The target is the sulfur reduction protein DsrE from the TACK group.

Target sequence: MATLKVVIKLLLGPYTFEHSEVAVKIAEKALERGAEVILFLYMDGVHCVKKGQKPREFANIEEKIAQLACRGVKVVACMRCATARGYSLEDVVEGSSFEPLHYFAEHVKSADVVITIGK

Starting nanobody, numbered sequentially along the chain: QVKLEESGGGLVQAGRSLRLSCAASEHLLRLLSMGWFRQAPGKERESVAVILIRSGVTSYADSVKGRFTISRDNAKKTLYLQMNSLKPEDTAVYYCAARNPGSTKFGSWGQGTQVTVSS

Predicted structure:
Amino acid sequence: MATLKVVIKLLLGPYTFEHSEVAVKIAEKALERGAEVILFLYMDGVHCVKKGQKPREFANIEEKIAQLACRGVKVVACMRCATARGYSLEDVVEGSSFEPLHYFAEHVKSADVVITIGK
Amino acid sequence: QVKLEESGGGLVQAGRSLRLSCAASEHLLRLLSMGWFRQAPGKERESVAVILIRSGVTSYADSVKGRFTISRDNAKKTLYLQMNSLKPEDTAVYYCAARNPGSTKFGSWGQGTQVTVSS
Repeated sequence: MATLKVVIKLLLGPYTFEHSEVAVKIAEKALERGAEVILFLYMDGVHCVKKGQKPREFANIEEKIAQLACRGVKVVACMRCATARGYSLEDVVEGSSFEPLHYFAEHVKSADVVITIGK
Repeated sequence: QVKLEESGGGLVQAGRSLRLSCAASEHLLRLLSMGWFRQAPGKERESVAVILIRSGVTSYADSVKGRFTISRDNAKKTLYLQMNSLKPEDTAVYYCAARNPGSTKFGSWGQGTQVTVSS
């Protein structure tokens, strides 16, 4: 059975608008349908995987993404974006990787569905 | 590939408990995540519980939340599933599975252990 491949590109960080919550919900639904899911975090989207988030009045995006990673979502931060913002791998959700932009180009090229959230 | 061997299945009365074990051929810290999946006759295999090895973050199917607990013992190279308040609907073959770092798929699977819950 051919597995549907879904790439979700998230450009905006958590807690200002609902972009990260929308990205998480799409990833959850794709997983329920048996899809291979890659969550690409670009620009300020890299903040979504920063460890230690303690929102008071929002669902915790770090925790949601950790659960997605647990369930098999490939969580990928743009390497240039993450390092520019001072992150190393120890600063982010377990299972996250930092990859160059070419990595995303390869996955976009082979994806069945590409969804960009933000901008 | 890590080899996985399940044990602890059997026939059990509804309302009782059962603990499944999964012995791994490698140290668990070499893996990103492990999980328990189940397949009832005539149904598709479904995720039951998954754990990220290093952080201990877990995810559960809605049908088992509050009743089942996934855990691991890195020293014993063993994954566990504690199944409490068992229901006839939990009757299935239970599979242990593992996912390597960087993968979107659970690529290593045990042969399964039968759990049968009688009324």

All structures and binding effects here are computed, not measured.

## Variant 1

Problem: Explain what Ser55→Thr + Phe106→Met does to the nanobody's binding.

Solution: It is predicted to impair binding severely. In CDR2, Ser55 hydrogen-bonds to target Glu94, while Phe106 in CDR3 grazes target Cys70. Threonine's extra methyl might crowd those bonds, but no reliable pose emerges to show it.

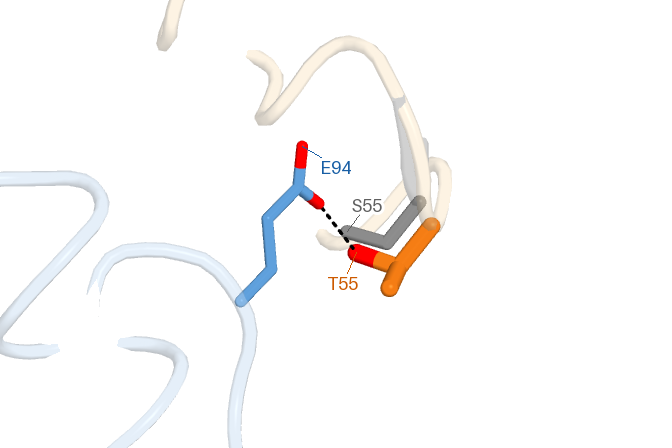
Ser55→Thr beside target Glu94, with the old side chain gray, the new one orange and the target's residues blue. Dashes in these pictures mark polar contacts in a single prediction; only those that persist from model to model count as bonds in the text.

## Variant 2

Problem: Suppose someone swaps in Ser59→Tyr + Arg99→Leu. Is that an upgrade?

Solution: Yes, a large predicted upgrade, and this becomes the parent sequence. Tyr59 in CDR2 lays its ring against target Arg71. In CDR3, Leu99 trades arginine's hydrogen bond to the target's Ala69 backbone for packing on target Gly72. Binder Ser33 also gains a hydrogen bond to the target's Cys70 backbone. Either replacement could be responsible.

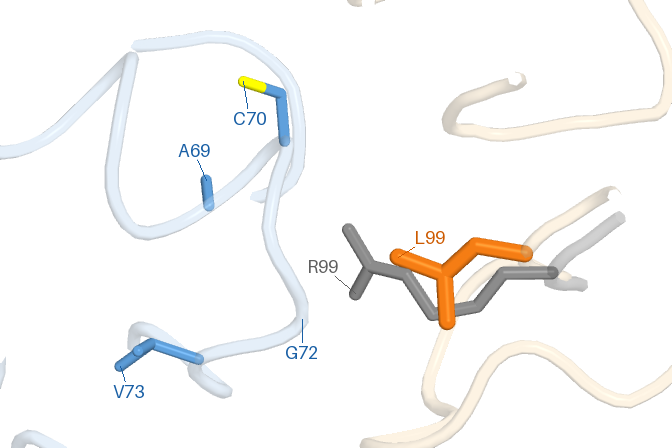
Arg99→Leu near target Ala69, Cys70 and Gly72.

## Variant 3

Problem: Does Leu52→His + Val57→Tyr reduce the binder's hold on the target?

Solution: Yes, the predicted hold is greatly reduced. Both CDR2 residues rest on target Ala66 in the parent sequence, and Leu52 also meets target Cys70 and Glu94. Two rings might crowd this spot, though the modelled complex is too uncertain to tell.

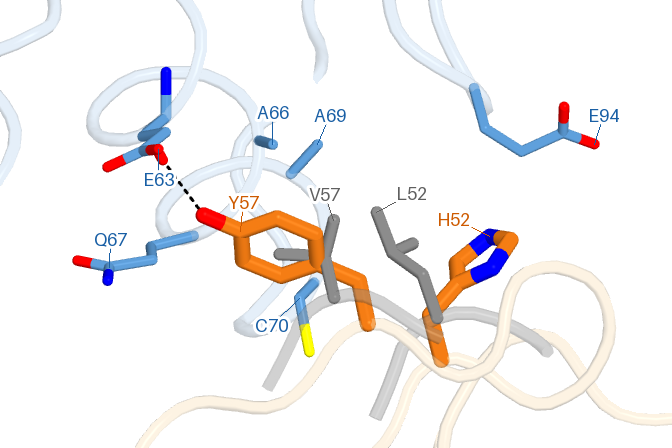
Leu52→His + Val57→Tyr near target Ala66, Cys70 and Glu94.

## Variant 4

Problem: Does Val57→Tyr + Phe106→Tyr make the binder stick better?

Solution: No, predicted binding is far worse, with no dependable pose. Val57 had touched target Ala66, and Phe106 target Arg71. Tyr57 recurs from variant 3, which makes it a suspect in this setting without isolating it.

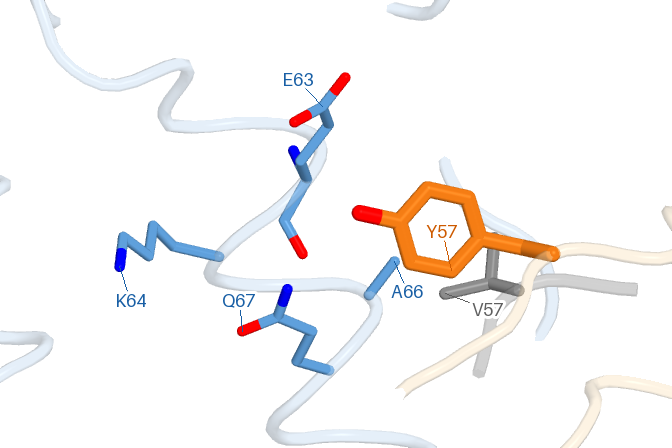
Val57→Tyr near target Glu63, Ala66 and Gln67.

## Variant 5

Problem: Is Ser33→Asp + Val50→Thr a stronger or weaker binder than the parent sequence?

Solution: Much weaker, by prediction, and it finds no convincing placement. Ser33 in CDR1 and Val50 in CDR2 both cover target Cys70. Burying a charge and an added hydroxyl against that fairly nonpolar residue is plausibly costly.

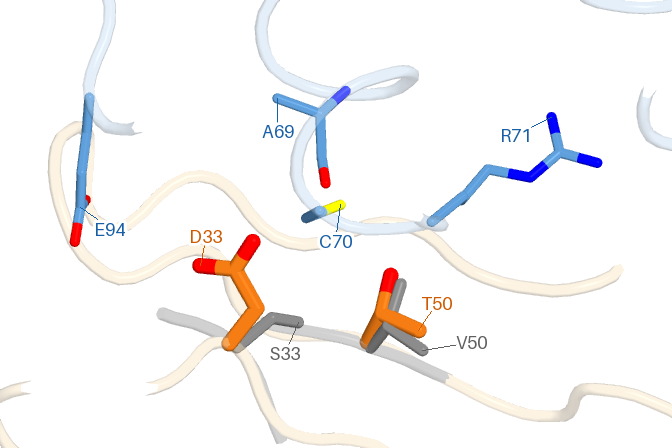
Ser33→Asp + Val50→Thr near target Cys70 and Arg71, laid onto the parent sequence's pose.

## Variant 6

Problem: True or false: Leu32→Gln + Leu52→Ile binds less tightly than the parent sequence.

Solution: True, the computed loss is large. In CDR1, Gln32 hydrogen-bonds to the target's Ala69 backbone but abandons leucine's packing on target Glu94 and Gly95. Ile52 keeps only target Cys70, losing Ala66 and Glu94. The new bond apparently cannot repay the lost packing.

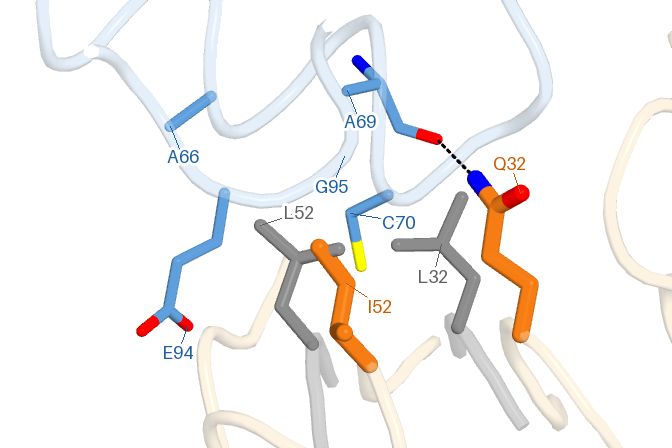
Leu32→Gln + Leu52→Ile near target Ala69, Cys70, Glu94 and Gly95.

## Variant 7

Problem: What does Val50→Asp + Tyr59→Arg do to binding?

Solution: It sharply impairs predicted binding. Both original residues pack against target Arg71. In a different pose, Asp50 forms a salt bridge with that arginine, while Arg59 hydrogen-bonds to its backbone but brings like charges together. A salt bridge is no guarantee of improvement.

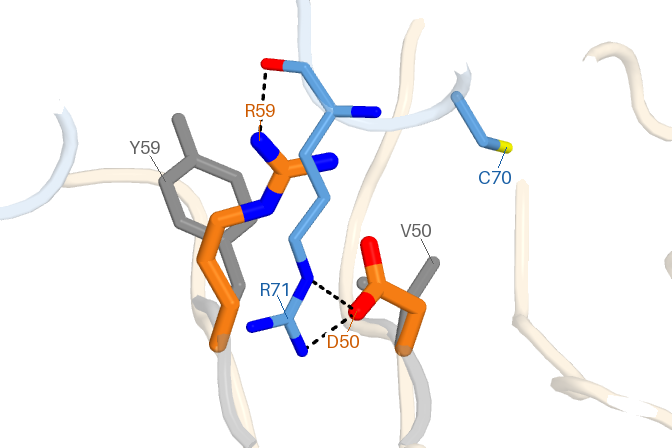
Val50→Asp + Tyr59→Arg at target Cys70 and Arg71, with the old binder laid onto the new pose.

## Variant 8

Problem: Would swapping in Leu32→Glu + Tyr59→Ala be an upgrade?

Solution: No, a steep predicted downgrade. Glutamate puts an acid where leucine met target Glu94, and alanine removes the ring from target Arg71. Either could hurt, and no trustworthy pose is available to separate them.

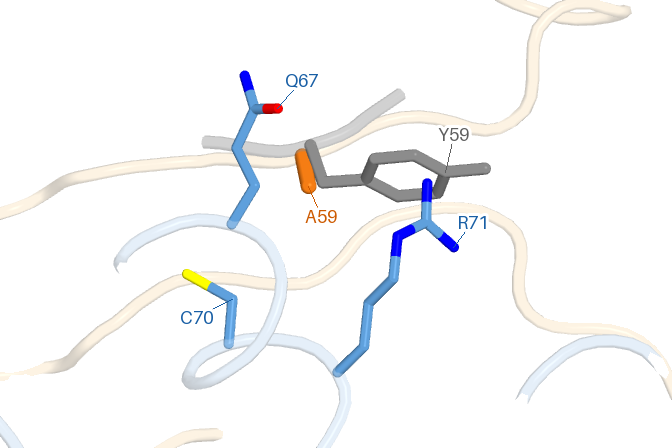
Tyr59→Ala near target Gln67, Cys70 and Arg71.

## Variant 9

Problem: Is the binder's hold reduced by Leu99→Lys + Phe106→Arg?

Solution: Yes, the modelled hold is much weaker. Lys99 only brushes target Gly72, Arg106 loses phenylalanine's contact with target Arg71, and binder Ser33 lets go of target Cys70. Positive charges probably sit poorly so near the target's arginine.

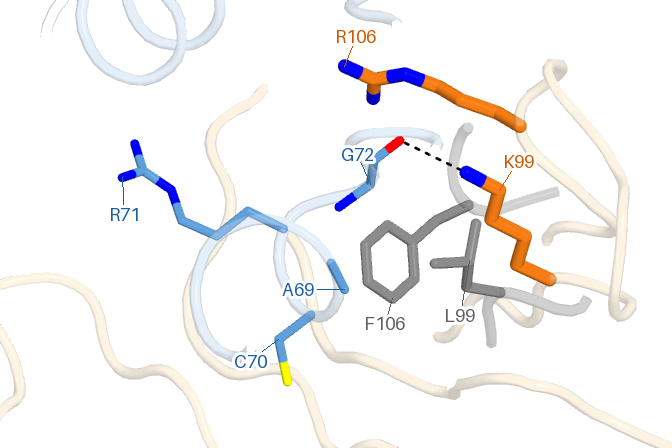
Leu99→Lys + Phe106→Arg near target Arg71 and Gly72.

## Variant 10

Problem: Does the binder stick better with Leu31→Pro + Tyr59→Ser?

Solution: No, predicted binding is worse. Ser59 touches target Gln67 and Arg71, but binder Thr58 loses its backbone hydrogen bond to Gln67. Position 31 makes no lasting contact either way. The missing ring is a likely cause, although proline could also distort CDR1.

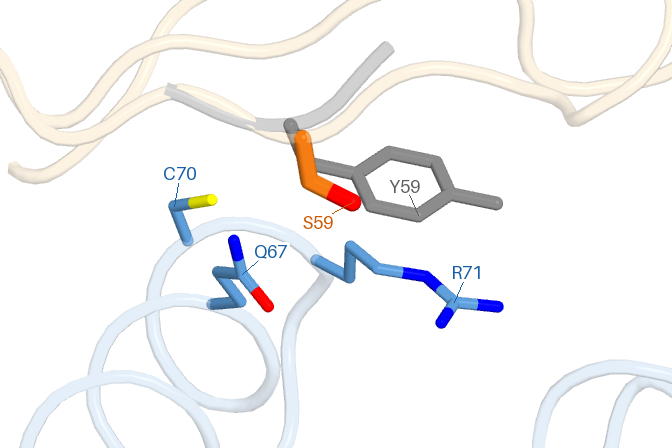
Tyr59→Ser beside target Gln67 and Arg71.

## Variant 11

Problem: Is Ser103→Asp + Thr104→Ile stronger or weaker than the parent sequence?

Solution: Weaker, according to the prediction. In CDR3, Asp103 loses serine's faint contact with target Gly72. Ile104 packs against target Glu36 and Lys74 but lacks the hydroxyl that bonded to Glu36, which may contribute.

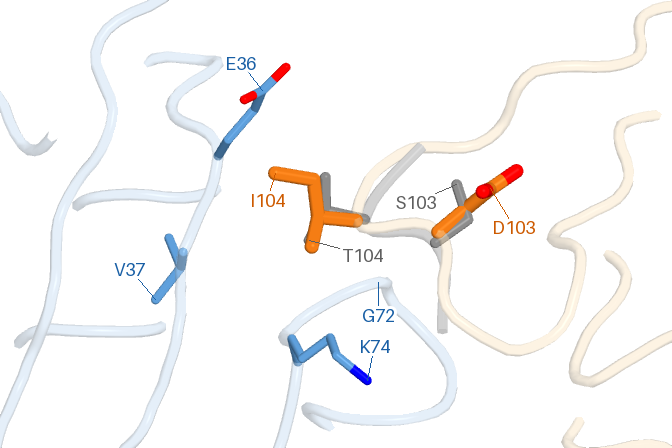
Ser103→Asp + Thr104→Ile near target Glu36, Gly72 and Lys74.

## Variant 12

Problem: True or false: Val50→Asp + Val57→Ser binds less tightly than the parent sequence.

Solution: True, far less tightly in the model, with no settled pose. The valines cover Ala66, Cys70 and Arg71 on a target helix, and short polar side chains presumably cover them poorly.

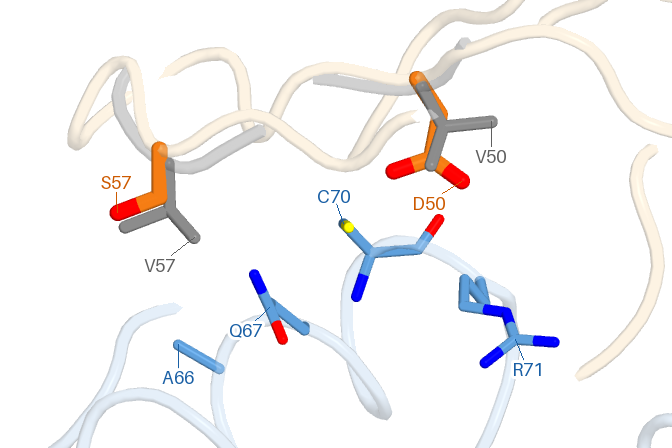
Val50→Asp + Val57→Ser near target Ala66, Cys70 and Arg71, laid onto the parent sequence's pose.

## Variant 13

Problem: Explain how Leu52→His + Phe106→Tyr affects binding.

Solution: It enhances predicted binding and becomes the parent sequence. His52 keeps leucine's packing and adds a hydrogen bond to the target's Glu94 backbone. Tyr106 trades packing on target Arg71 for a bond to the target's Cys70 backbone, and binder Tyr59 gains one to Arg71. These apparently outweigh the bonds that binder Ser33 and Arg54 lose. Both replacements fared badly alongside Tyr57, so context matters.

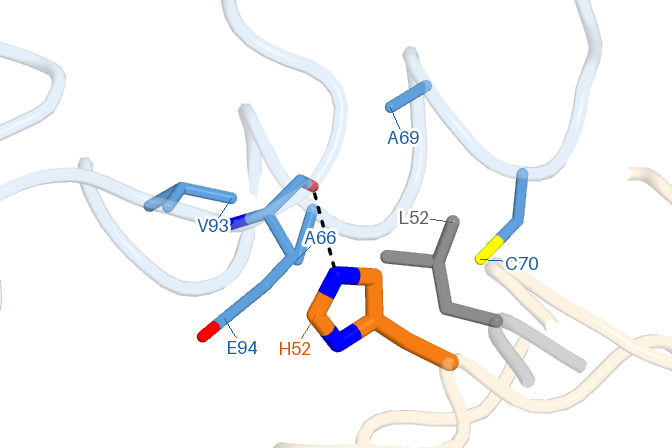
Leu52→His among target Ala66, Cys70 and Glu94.

## Variant 14

Problem: Suppose we swap in Val50→Tyr + Thr104→Val. Is that an upgrade?

Solution: No, the prediction is more of a wash, and the parent sequence stays. Tyr50 reaches target Arg71 as well as Cys70, while Val104 preserves threonine's packing on target Gly72 and Lys74. Both seem tolerated, unless their effects cancel.

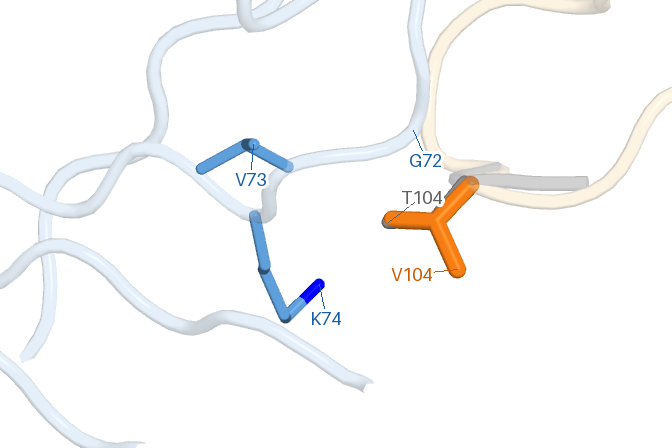
Thr104→Val beside target Gly72 and Lys74.

## Variant 15

Problem: Does Val50→Leu + Val57→Tyr loosen the binder's hold?

Solution: No, the predicted hold becomes firmer, making this the parent sequence. Leu50 extends from target Cys70 to Arg71. Tyr57 keeps target Glu63 and Ala66, exchanges Gln67 for Glu62, and hydrogen-bonds to target Asn60. Given variants 3 and 4, this tyrosine may need Leu50, or His52 and Tyr106 together.

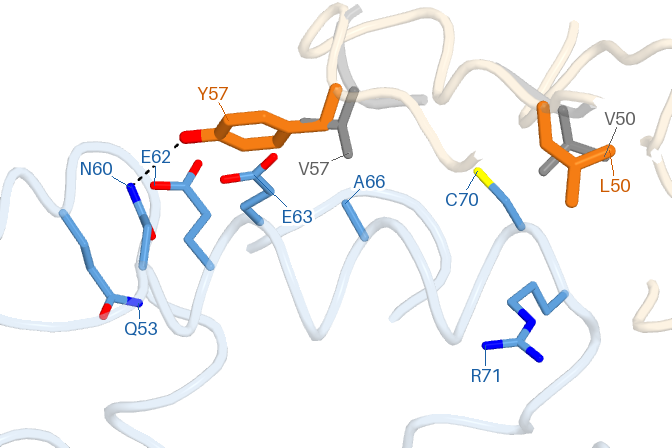
Val50→Leu + Val57→Tyr near target Asn60, Glu62, Ala66, Cys70 and Arg71.

## Variant 16

Problem: Does Arg54→Lys + Tyr57→Lys help the binder stick?

Solution: No, computed binding is far worse, and the pose shifts. In CDR2, Lys54 loses arginine's contact with target Glu94. Lys57 merely skims target Glu63, giving up tyrosine's packing and its bond to target Asn60. Opposite charge seems a poor substitute for fit.

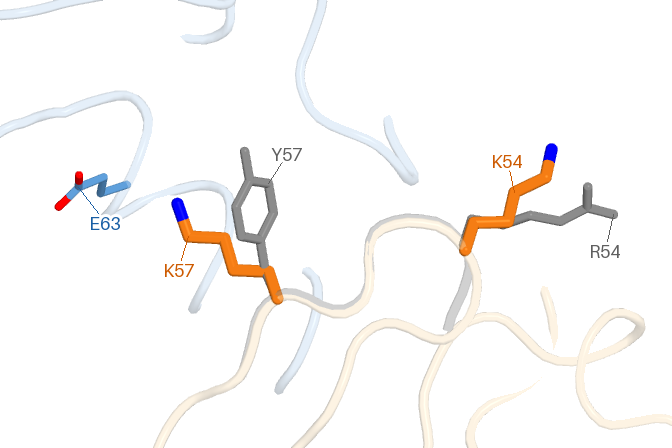
Arg54→Lys + Tyr57→Lys with target Glu63, the old binder laid onto the new pose.

## Variant 17

Problem: Is Ser33→Phe + Tyr59→Phe a stronger or weaker binder than the parent sequence?

Solution: It is predicted to be weaker. Phe59 still packs on target Gln67 and Arg71 but cannot hydrogen-bond to the arginine. Phe33 adds contact with target Ala69, while binder Thr104 leaves target Gly72 and Lys74. The missing hydroxyl or the added bulk could be responsible.

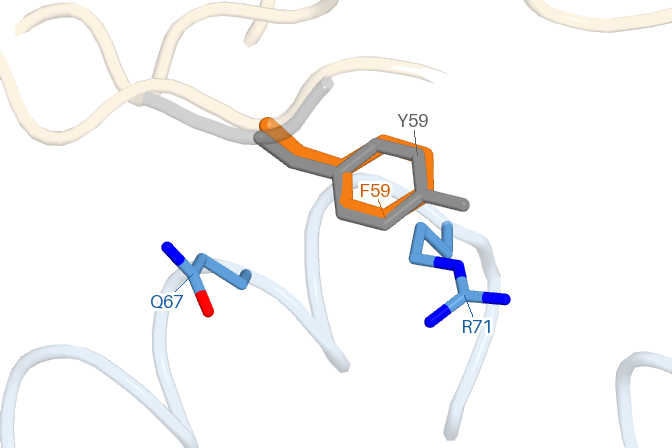
Tyr59→Phe beside target Gln67 and Arg71.

## Variant 18

Problem: True or false: Leu32→Glu + Tyr57→Phe binds less tightly than the parent sequence.

Solution: True, by a wide predicted margin. Glu32 scarcely reaches target Glu94 and Gly95, perhaps repelled by the acid. Phe57 retains packing on target Glu63 and Ala66 but loses the bond to Asn60, and binder His52 slips off target Ala66 and Cys70.

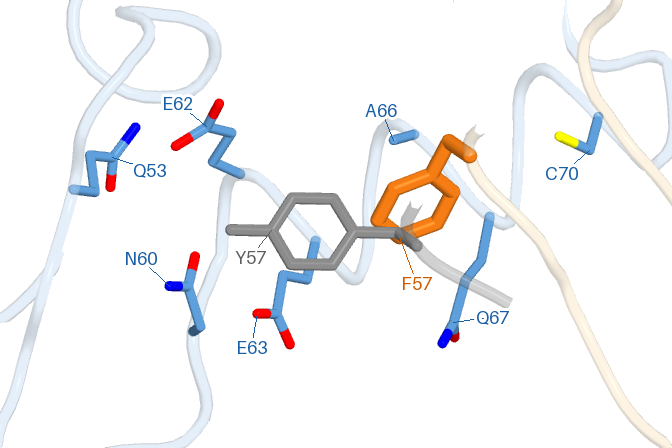
Tyr57→Phe near target Asn60, Glu63 and Ala66.

## Variant 19

Problem: What does Thr104→His + Tyr106→Trp do to binding?

Solution: It greatly impairs predicted binding. His104 keeps target Lys74 but loses Gly72, and Trp106 moves its packing and hydrogen bond from target Cys70 to Arg71. The pose shifts and binder Leu32 leaves target Glu94 and Gly95, suggesting that the larger side chains displace the binder.

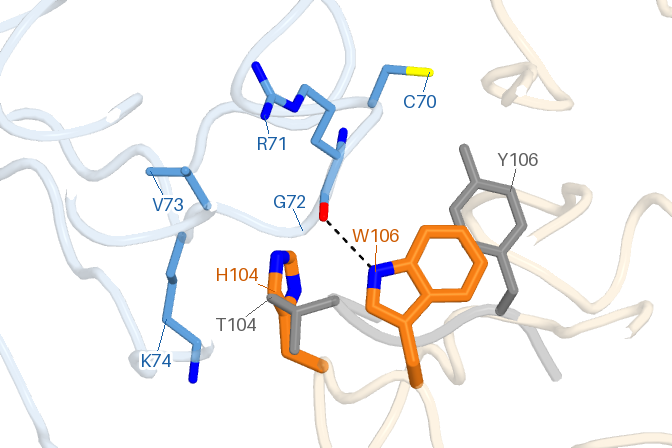
Thr104→His + Tyr106→Trp near target Cys70, Arg71, Gly72 and Lys74.

## What the target wants

Variant 15 is the best design overall, predicted to bind far better than the start. It carries Val50→Leu + Leu52→His + Val57→Tyr + Ser59→Tyr + Arg99→Leu + Phe106→Tyr.

Final sequence: QVKLEESGGGLVQAGRSLRLSCAASEHLLRLLSMGWFRQAPGKERESVALIHIRSGYTYYADSVKGRFTISRDNAKKTLYLQMNSLKPEDTAVYYCAALNPGSTKYGSWGQGTQVTVSS

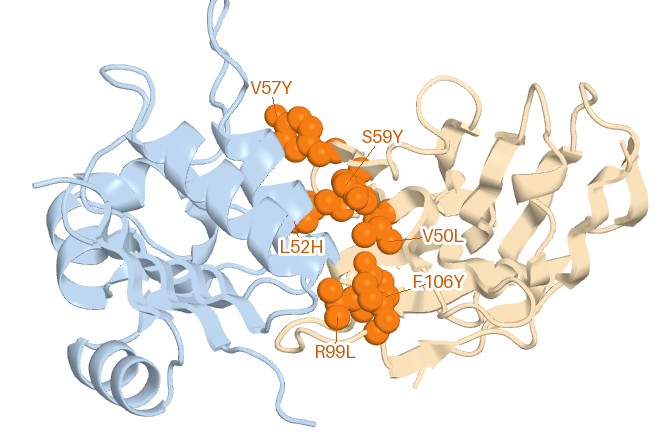
The final complex, with the target pale blue, the binder pale orange and the side chains that differ from the start as orange spheres.

The predictions favor uncharged side chains around the target helix bearing Ala66, Cys70 and Arg71, with CDR2 doing most of the work. Leu50 supplies nonpolar cover, and small Ser33 fits beside target Cys70. Rings that both pack and hydrogen-bond suit four binder positions: His52 bonds to the target's Glu94 backbone, Tyr57 to its Asn60, Tyr59 to its Arg71 and Tyr106 to its Cys70 backbone.

At the edges, the favored design keeps Leu32 and Arg54 against target Glu94, Thr58 bonded to target Gln67, and a compact residue at 104 against target Gly72 and Lys74. Leu99 is retained, though it is not among the final contacts.

The predictions disfavor polar replacements for Leu32, new charges at binder positions 33, 50, 57, 59 or 106, removing the hydroxyls of Tyr57 or Tyr59, and enlarging 104 and 106 together. Because every replacement came with a partner, these preferences are inferences that may depend on the neighboring residues.